This site on the Escherichia coli protein YbhB (UPF0098) mixes two kinds of surface. A helix exposes alanine, methionine and phenylalanine side chains beside a histidine, while the surrounding loops offer charged groups and bare backbone. The chemical problem is to cover the greasy patch while giving its polar rim suitable partners.

Target sequence: MKLISNDLRDGDKLPHRHVFNGMGYDGDNISPHLAWDDVPAGTKSFVVTCYDPDAPTGSGWWHWVVVNLPADTRVLPQGFGSGLVAMPDGVLQTRTDFGKTGYDGAAPPKGETHRYIFTVHALDIERIDVDEGASGAMVGFNVHFHSLASASITAMFS

Starting design, a helical minibinder of 85 residues: GKSLEEETEEFAEAAIEYLIMLGDVDEKFLKQFRKFLRKLVRMADEGKISKEKAIEEFDYVMGLFTPENPERRRLKRMLEEILSQ

The two are predicted to dock like this:
Amino acid sequence: MKLISNDLRDGDKLPHRHVFNGMGYDGDNISPHLAWDDVPAGTKSFVVTCYDPDAPTGSGWWHWVVVNLPADTRVLPQGFGSGLVAMPDGVLQTRTDFGKTGYDGAAPPKGETHRYIFTVHALDIERIDVDEGASGAMVGFNVHFHSLASASITAMFS
Amino acid sequence: GKSLEEETEEFAEAAIEYLIMLGDVDEKFLKQFRKFLRKLVRMADEGKISKEKAIEEFDYVMGLFTPENPERRRLKRMLEEILSQ
Repeated sequence: MKLISNDLRDGDKLPHRHVFNGMGYDGDNISPHLAWDDVPAGTKSFVVTCYDPDAPTGSGWWHWVVVNLPADTRVLPQGFGSGLVAMPDGVLQTRTDFGKTGYDGAAPPKGETHRYIFTVHALDIERIDVDEGASGAMVGFNVHFHSLASASITAMFS
Repeated sequence: GKSLEEETEEFAEAAIEYLIMLGDVDEKFLKQFRKFLRKLVRMADEGKISKEKAIEEFDYVMGLFTPENPERRRLKRMLEEILSQ
């Protein structure tokens, strides 16, 4: 499974467009373009996430959680998580550590460089049984038991 | 003594009470989580997975919800004790 982006390169700085628009940052708060291929046989849905493992919470920080993407999905356009694109039927964005649904960009404490890990998971079930209130941990539990493959791009920001 | 089933239910209840206290779960998830714990103990007891693998799996799942702390370690020890018998 391969994940690419028109907006991100693995190991590179997260572009300003995808940085948070608050907490002292003036980014545009727009989700990046993501596209994937080499999908395993038996894939019935996808989960896409953005996760900061370096947040000083002891359990990271979920920036974006998208579940139940149909098995024929191969691209999320720029802004998919930002209210700029209508959600396809059955696709759900669940609660992030910002306390709401949708993409919220990087806002690390000043002087800290954090990883922002964008991951696509191919699942062997059509849908995970969660609602918008589901935590990243509850989604992660379901992904752990149903994932056939995953791919990631890590962007850095300070 | 307590049966394996009784020890499993005590362990599950302790783990569930802890997740409820953390506050990032709902009733639907807690039903899934209880089934997961029962299956984990049963599979290890039946030799379908190693005891070490069962403990690693539990610890991984708890790590999704909370960093290492004394209560997380206590729950891990409860599982270790159940599987050592």

All structures and changes in binding described here come from computation, not experiment.

## Candidate 1: Q32K, L64D, P67S

The binder's Leu64, in helix 3, rests against target Ala137 and Phe141, and Pro67 in the next loop lies on target Gly58. Its Gln32, in helix 2, only grazes target Phe141 and Asn142. Together the substitutions are predicted to diminish binding greatly, so the starting design stays.

No reliable bound arrangement emerges. Placing aspartate's charge against a nonpolar patch is the likeliest cause, though it is not tested alone.

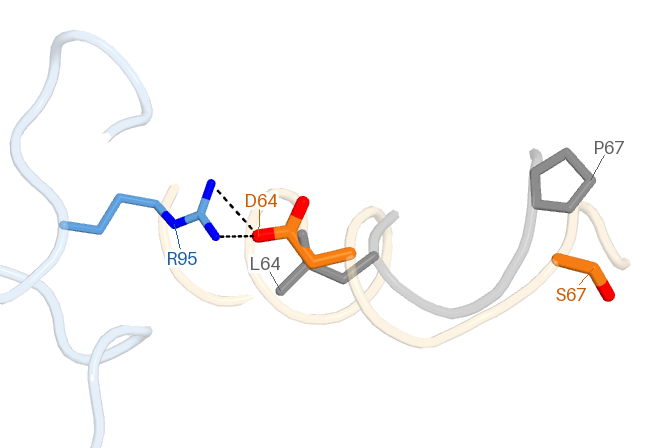
L64D and P67S with target Arg95, the old binder laid onto the new pose; old side chains are gray, new ones orange and target residues blue. Only one of the repeated predictions is pictured each time, with dashes for its possible hydrogen bonds; a bond that most other predictions lack is treated as absent in the text.

## Candidate 2: D24Y, V25G, Y60T

In the binder's first loop, Asp24 forms a salt bridge with target Arg95 and a backbone hydrogen bond to target Ser135, while Val25 touches target Met138. Tyr60, in binder helix 3, leans on target His144. This set is predicted to diminish binding and is dropped.

The binder cannot be placed with confidence. Tyrosine lacks the charge for the salt bridge, and the other substitutions remove packing surface, so any of them could contribute.

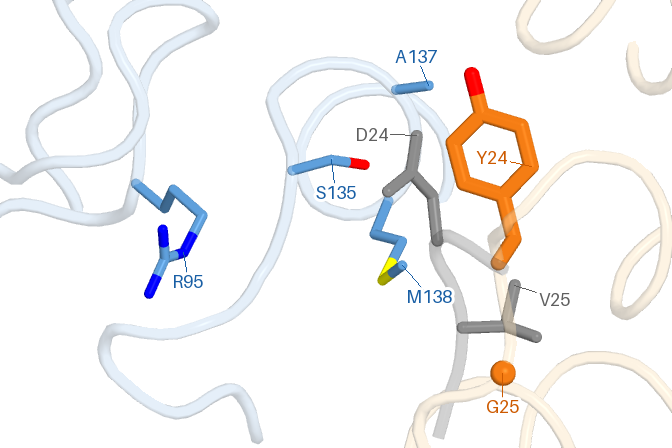
D24Y and V25G with target Arg95, Ser135, Ala137 and Met138.

## Candidate 3: K39N, V41I, Y60I

Lys39 and Val41, in binder helix 2, have no lasting contact with the target, whereas Tyr60 meets target His144. Binding is predicted to diminish sharply, and the substitutions are discarded.

The modelled complex is too uncertain to read. Branched isoleucine may be a poor replacement for a flat ring against histidine, although the other substitutions could also disturb the binder's fold.

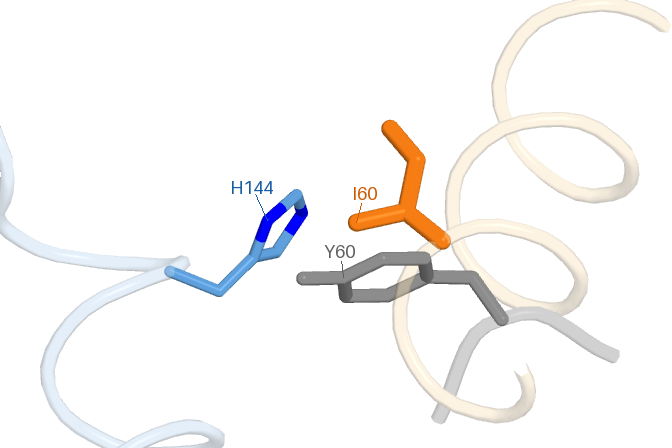
Y60I with target His144.

## Candidate 4: T66S, P67G, E80I

Of these binder residues, only Pro67 touches the target, at Gly58. Its loop neighbour Thr66 and Glu80 in helix 4 make no steady contact. The combination is predicted to boost binding and becomes the best design so far.

Gly67 now makes a backbone-to-backbone hydrogen bond with target Gly58, and Ser66 brushes target Gly58 and Ser59. Binder Phe65 loses its contact with target Met138. Replacing proline frees an amide hydrogen and relaxes the backbone, which plausibly lets the two loops pair, but the three effects are not separated here.

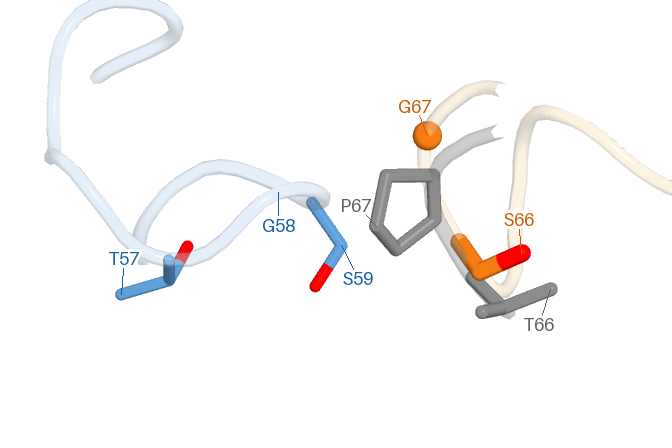
P67G and T66S with target Thr57, Gly58 and Ser59.

## Candidate 5: F11L, M43Q, S84N

The binder's Phe11, Met43 and Ser84 lie in helices 1, 2 and 4, none in steady contact with the target. Predicted binding is essentially unchanged, so candidate 4 stands.

The new residues also stay off the target. Contacts shift elsewhere: target Met138, for example, gains binder Asp26 and Phe65 but loses Val25. These shifts may roughly cancel.

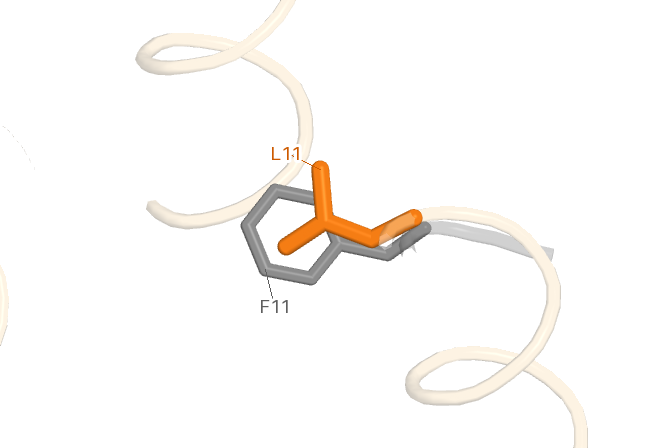
F11L, with no target residue near enough to draw.

## Candidate 6: V25M, Y60S, F65W

Binder Val25 touches target Met138, while Tyr60 and Phe65, in helix 3, meet target His144 and Ala137 respectively. These substitutions are predicted to diminish binding severely and are not kept.

There is no trustworthy pose to inspect. Methionine and tryptophan may crowd the target helix, while serine would leave the histidine largely uncovered.

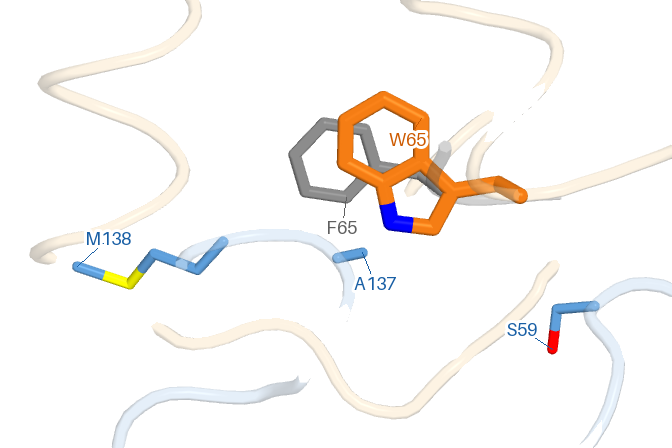
F65W with target Ser59, Ala137 and Met138.

## Candidate 7: E7L, M21E, N69T

Glu7 and Met21 sit in binder helix 1, and Asn69 in the loop after helix 3. None has a stable partner on the target. The prediction is a boost in binding, making this the best design so far.

The replacements make no steady target contacts either, so the interface does not explain the gain. An effect on the binder's own fold is possible.

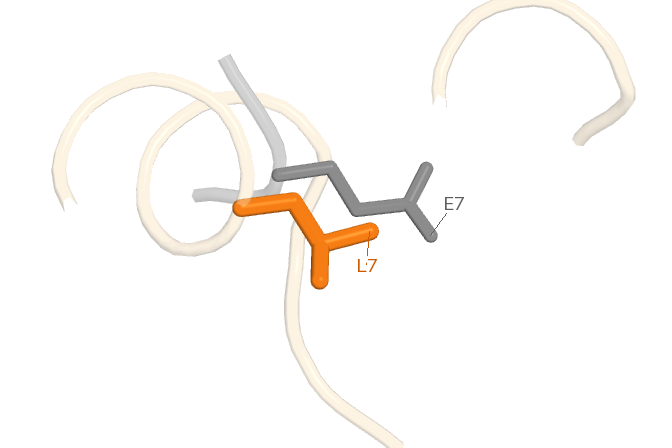
E7L, with no target residue close enough to show.

## Candidate 8: D26W, K28N, G67Y

The binder's Asp26, in the first loop, touches target Met138 and lies near the like charge of target Asp131. Its Lys28, in helix 2, forms a salt bridge with target Asp129, and Gly67 bonds to target Gly58. Predicted binding diminishes steeply, and candidate 7 is retained.

No dependable placement is found. Any relief of charge repulsion seems outweighed, perhaps by losing the lysine's salt bridge or by forcing large rings into both loops.

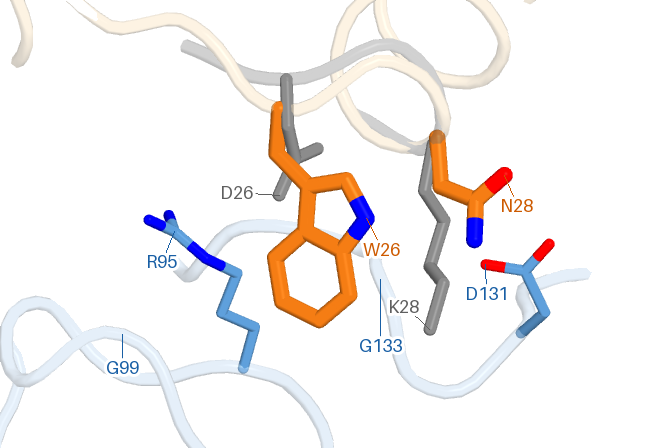
D26W and K28N with target Arg95, Gly99, Asp131 and Gly133, the old binder laid onto the new pose.

## Candidate 9: K48E, G67P, R72K

Proline returns in place of binder Gly67, the hydrogen-bond partner of target Gly58. The binder's Lys48, in a loop, and Arg72, in helix 4, have no steady target contact. Binding is predicted to diminish slightly, and the set is left behind.

Pro67 rests on target Gly58 without the hydrogen bond, and the other new residues remain uninvolved. This supports a modest contribution from the backbone pairing.

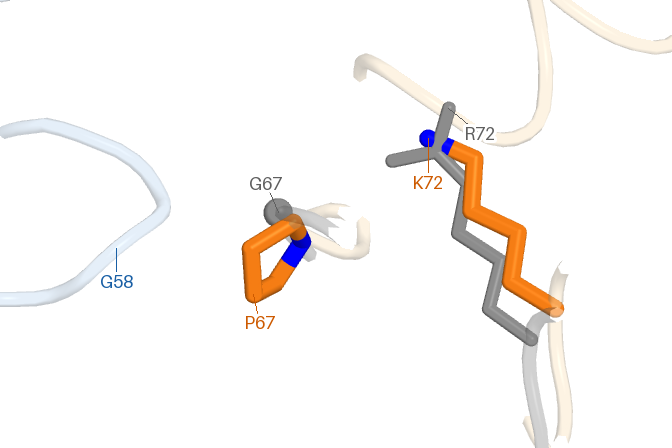
G67P and R72K with target Gly58.

## Candidate 10: T8I, Y60S, M62L

Binder Tyr60 lies against target His144, while Thr8 in helix 1 and Met62 in helix 3 do not engage the target. The trio is predicted to diminish binding and is not adopted.

Ser60 scarcely reaches the histidine. Binder Phe33 gains contact with target Phe141, but binder Lys28 and Leu64 lose their packing against target Asp129 and Ala137 respectively. Removing the ring may both uncover the histidine and change how the binder sits.

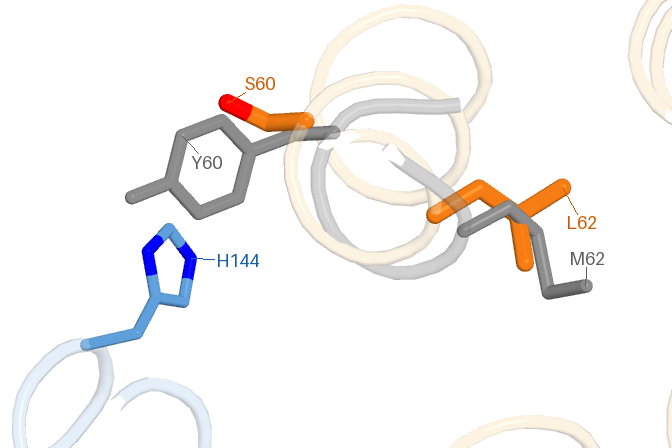
Y60S and M62L with target His144.

## Candidate 11: E21A, V25I, G67P

In the binder, Glu21 has no target partner, Val25 touches target Met138, and Gly67 pairs with target Gly58. With these substitutions predicted to diminish binding, candidate 7 remains the best design so far.

Pro67 again forfeits the backbone hydrogen bond, and Ile25 only skims target Met138. Binder Asp24 also loses its salt bridge to target Arg95 and its hydrogen bond to target Ser135. A displaced first loop may explain why the cost exceeds that in candidate 9.

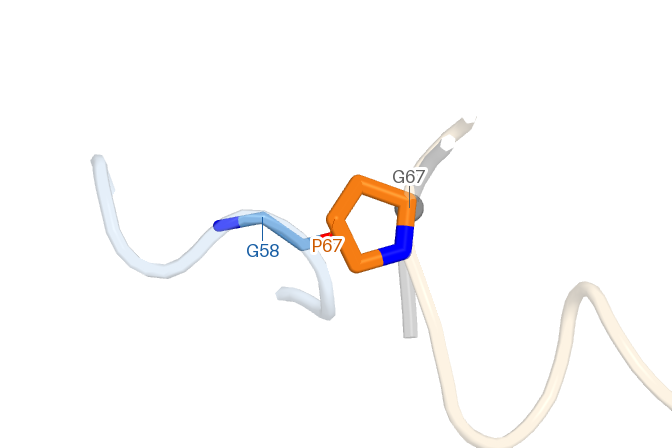
G67P with target Gly58.

## Candidate 12: D24Y, D26R, Q32Y

Binder Asp24 engages target Arg95 and Ser135, Asp26 sits by target Met138 and Asp131, and Gln32 lightly touches target Phe141 and Asn142. The substitutions are predicted to diminish binding greatly and are rejected.

The resulting pose is unreliable. Arginine could in principle complement target Asp131, but any such benefit appears overwhelmed, possibly by the loss of the Asp24 salt bridge.

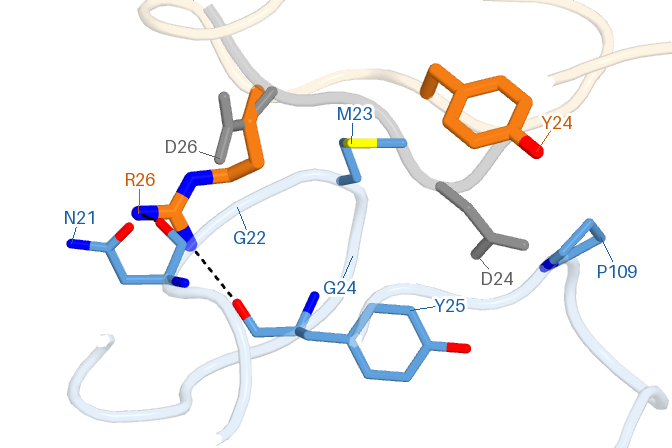
D26R and D24Y with target Asn21, Met23, Tyr25 and Pro109, the old binder laid onto the new pose.

## Candidate 13: D24H, D26V, F65I

The same two binder aspartates change, now alongside Phe65, which in the best design so far covers target Ala137 and Met138. Binding is predicted to diminish drastically, so nothing carries forward.

The new contacts cannot be assigned with confidence. Like tyrosine, histidine offers no negative charge to target Arg95, and isoleucine may cover the nonpolar patch less fully than phenylalanine.

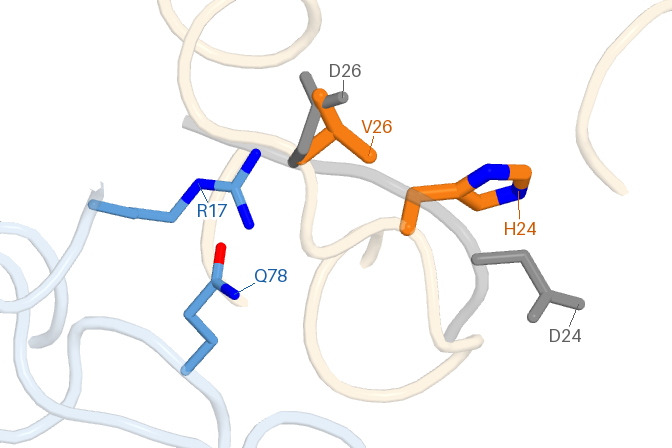
D24H and D26V with target Arg17 and Gln78, the old binder laid onto the new pose.

## Candidate 14: F11L, M43Q, S84N

The substitutions of candidate 5 are now applied to candidate 7, where binder Phe11, Met43 and Ser84 still lack steady target contacts. This time they are predicted to boost binding, giving a new best design so far.

No contact change accounts for this. Leu11 shares binder helix 1 with the previously introduced Leu7, so the two might pack well together, but the differing outcomes could also reflect variability in the prediction.

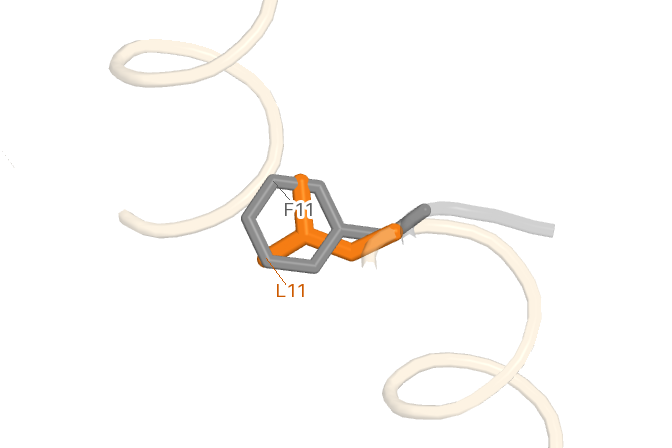
F11L, with no target residue within drawing distance.

## Candidate 15: F36M, Y60T, G67V

Phe36, in binder helix 2, nestles against target Phe141 and Phe145. Binder Tyr60 and Gly67 meet target His144 and Gly58 respectively. Predicted binding diminishes, and candidate 14 is kept.

Each new residue retains those partners, and Val67 even preserves the backbone hydrogen bond, so that bond does not require glycine. Binder Leu64 gains contact with target Gly140, while binder Glu57 stops packing against target His144. The contacts explain little, though aromatic rings may fit the target's rings better than methionine and threonine do.

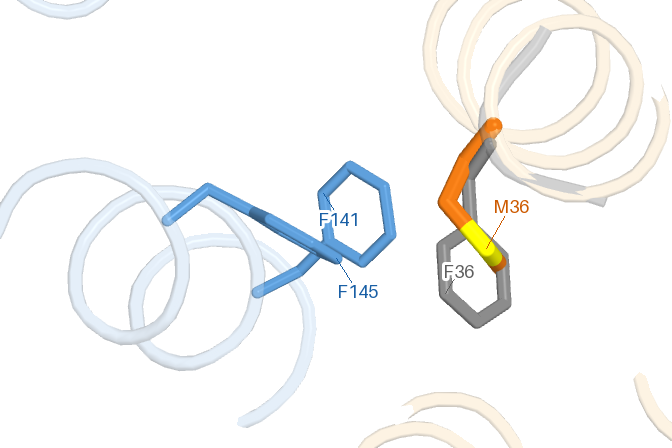
F36M with target Phe141 and Phe145.

## Candidate 16: F29I, F36V, L64S

Binder Phe29 and Phe36 in helix 2, with Leu64 in helix 3, surround target Phe141 and also reach target Met138, Phe145 and Ala137 respectively. Changing all three is predicted to diminish binding strongly, and the set is dropped.

No convincing complex results. Smaller side chains, one of them polar, probably dismantle the hydrophobic cradle around target Phe141.

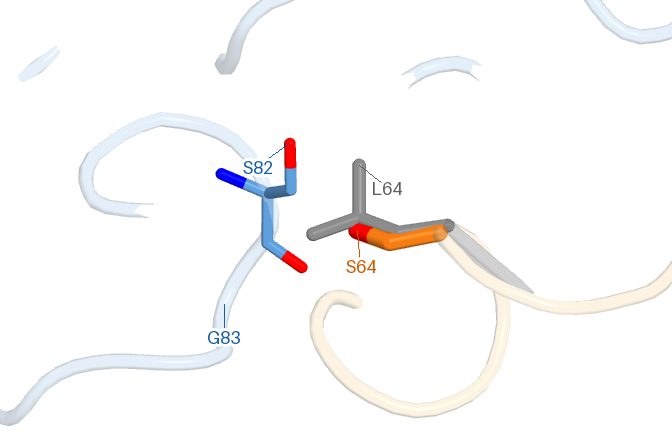
L64S with target Ser82 and Gly83, the old binder laid onto the new pose.

## Candidate 17: I16M, D26N, R38E

Binder Asp26 touches target Met138 close to the negative charge of target Asp131. Ile16 and Arg38, in binder helices 1 and 2, make no lasting target contact. Binding is predicted to stay about level, and the substitutions are not taken up.

Asn26 keeps the methionine contact and removes the like-charge pairing, while binder Glu57 loses its packing against target His144. The repulsion may be minor, or its relief may be offset by the other changes.

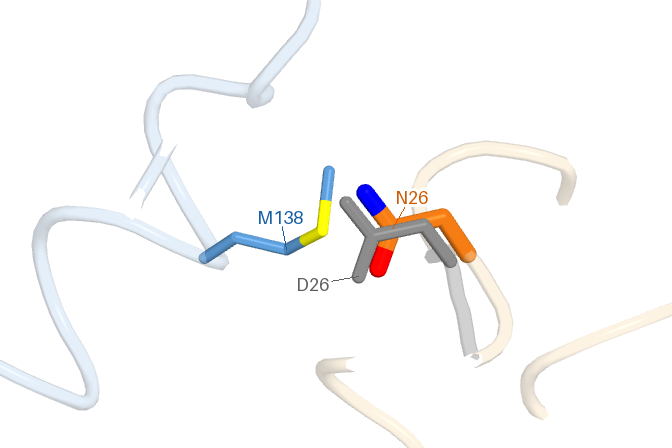
D26N with target Met138.

## The final design

Candidate 14 is the best overall, carrying E7L, F11L, M21E, M43Q, T66S, P67G, N69T, E80I and S84N. Together these are predicted to boost binding greatly over the start, with moderate confidence in the modelled interface.

Final sequence: GKSLEELTEELAEAAIEYLIELGDVDEKFLKQFRKFLRKLVRQADEGKISKEKAIEEFDYVMGLFSGETPERRRLKRMLIEILNQ

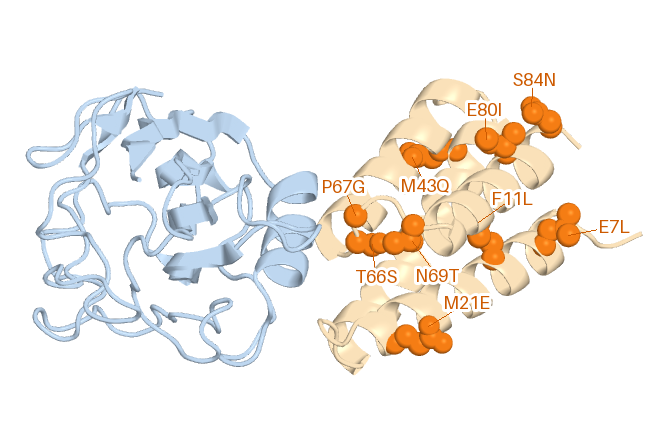
The final complex, with the target pale blue, the binder pale orange and side chains that differ from the start as orange spheres.

## What the predictions favor

At the centre, the predictions favor large nonpolar side chains. Binder Phe29, Phe36, Val61 and Leu64 enclose target Phe141, and binder Phe65 covers target Ala137 and Met138. Beside them, target His144 takes a hydrogen bond from binder Glu57 and packing from Tyr60. Every candidate replacing that tyrosine has diminished predicted binding, which suggests a preference for a ring there.

At the rim, they favor an acid at binder position 24 for target Arg95, a base at 28 for target Asp129, and a residue at 67 whose backbone can pair with target Gly58, with glycine the best supported. Position 26 appears to accept aspartate or asparagine. Substitutions away from the interface can also help, for reasons the contacts do not reveal.

Because substitutions always come in groups, these preferences are inferences. On that basis, the predictions argue against shrinking the hydrophobic centre or making it polar, removing either salt bridge, placing proline at 67, and adding bulky aromatic side chains to the contact loops.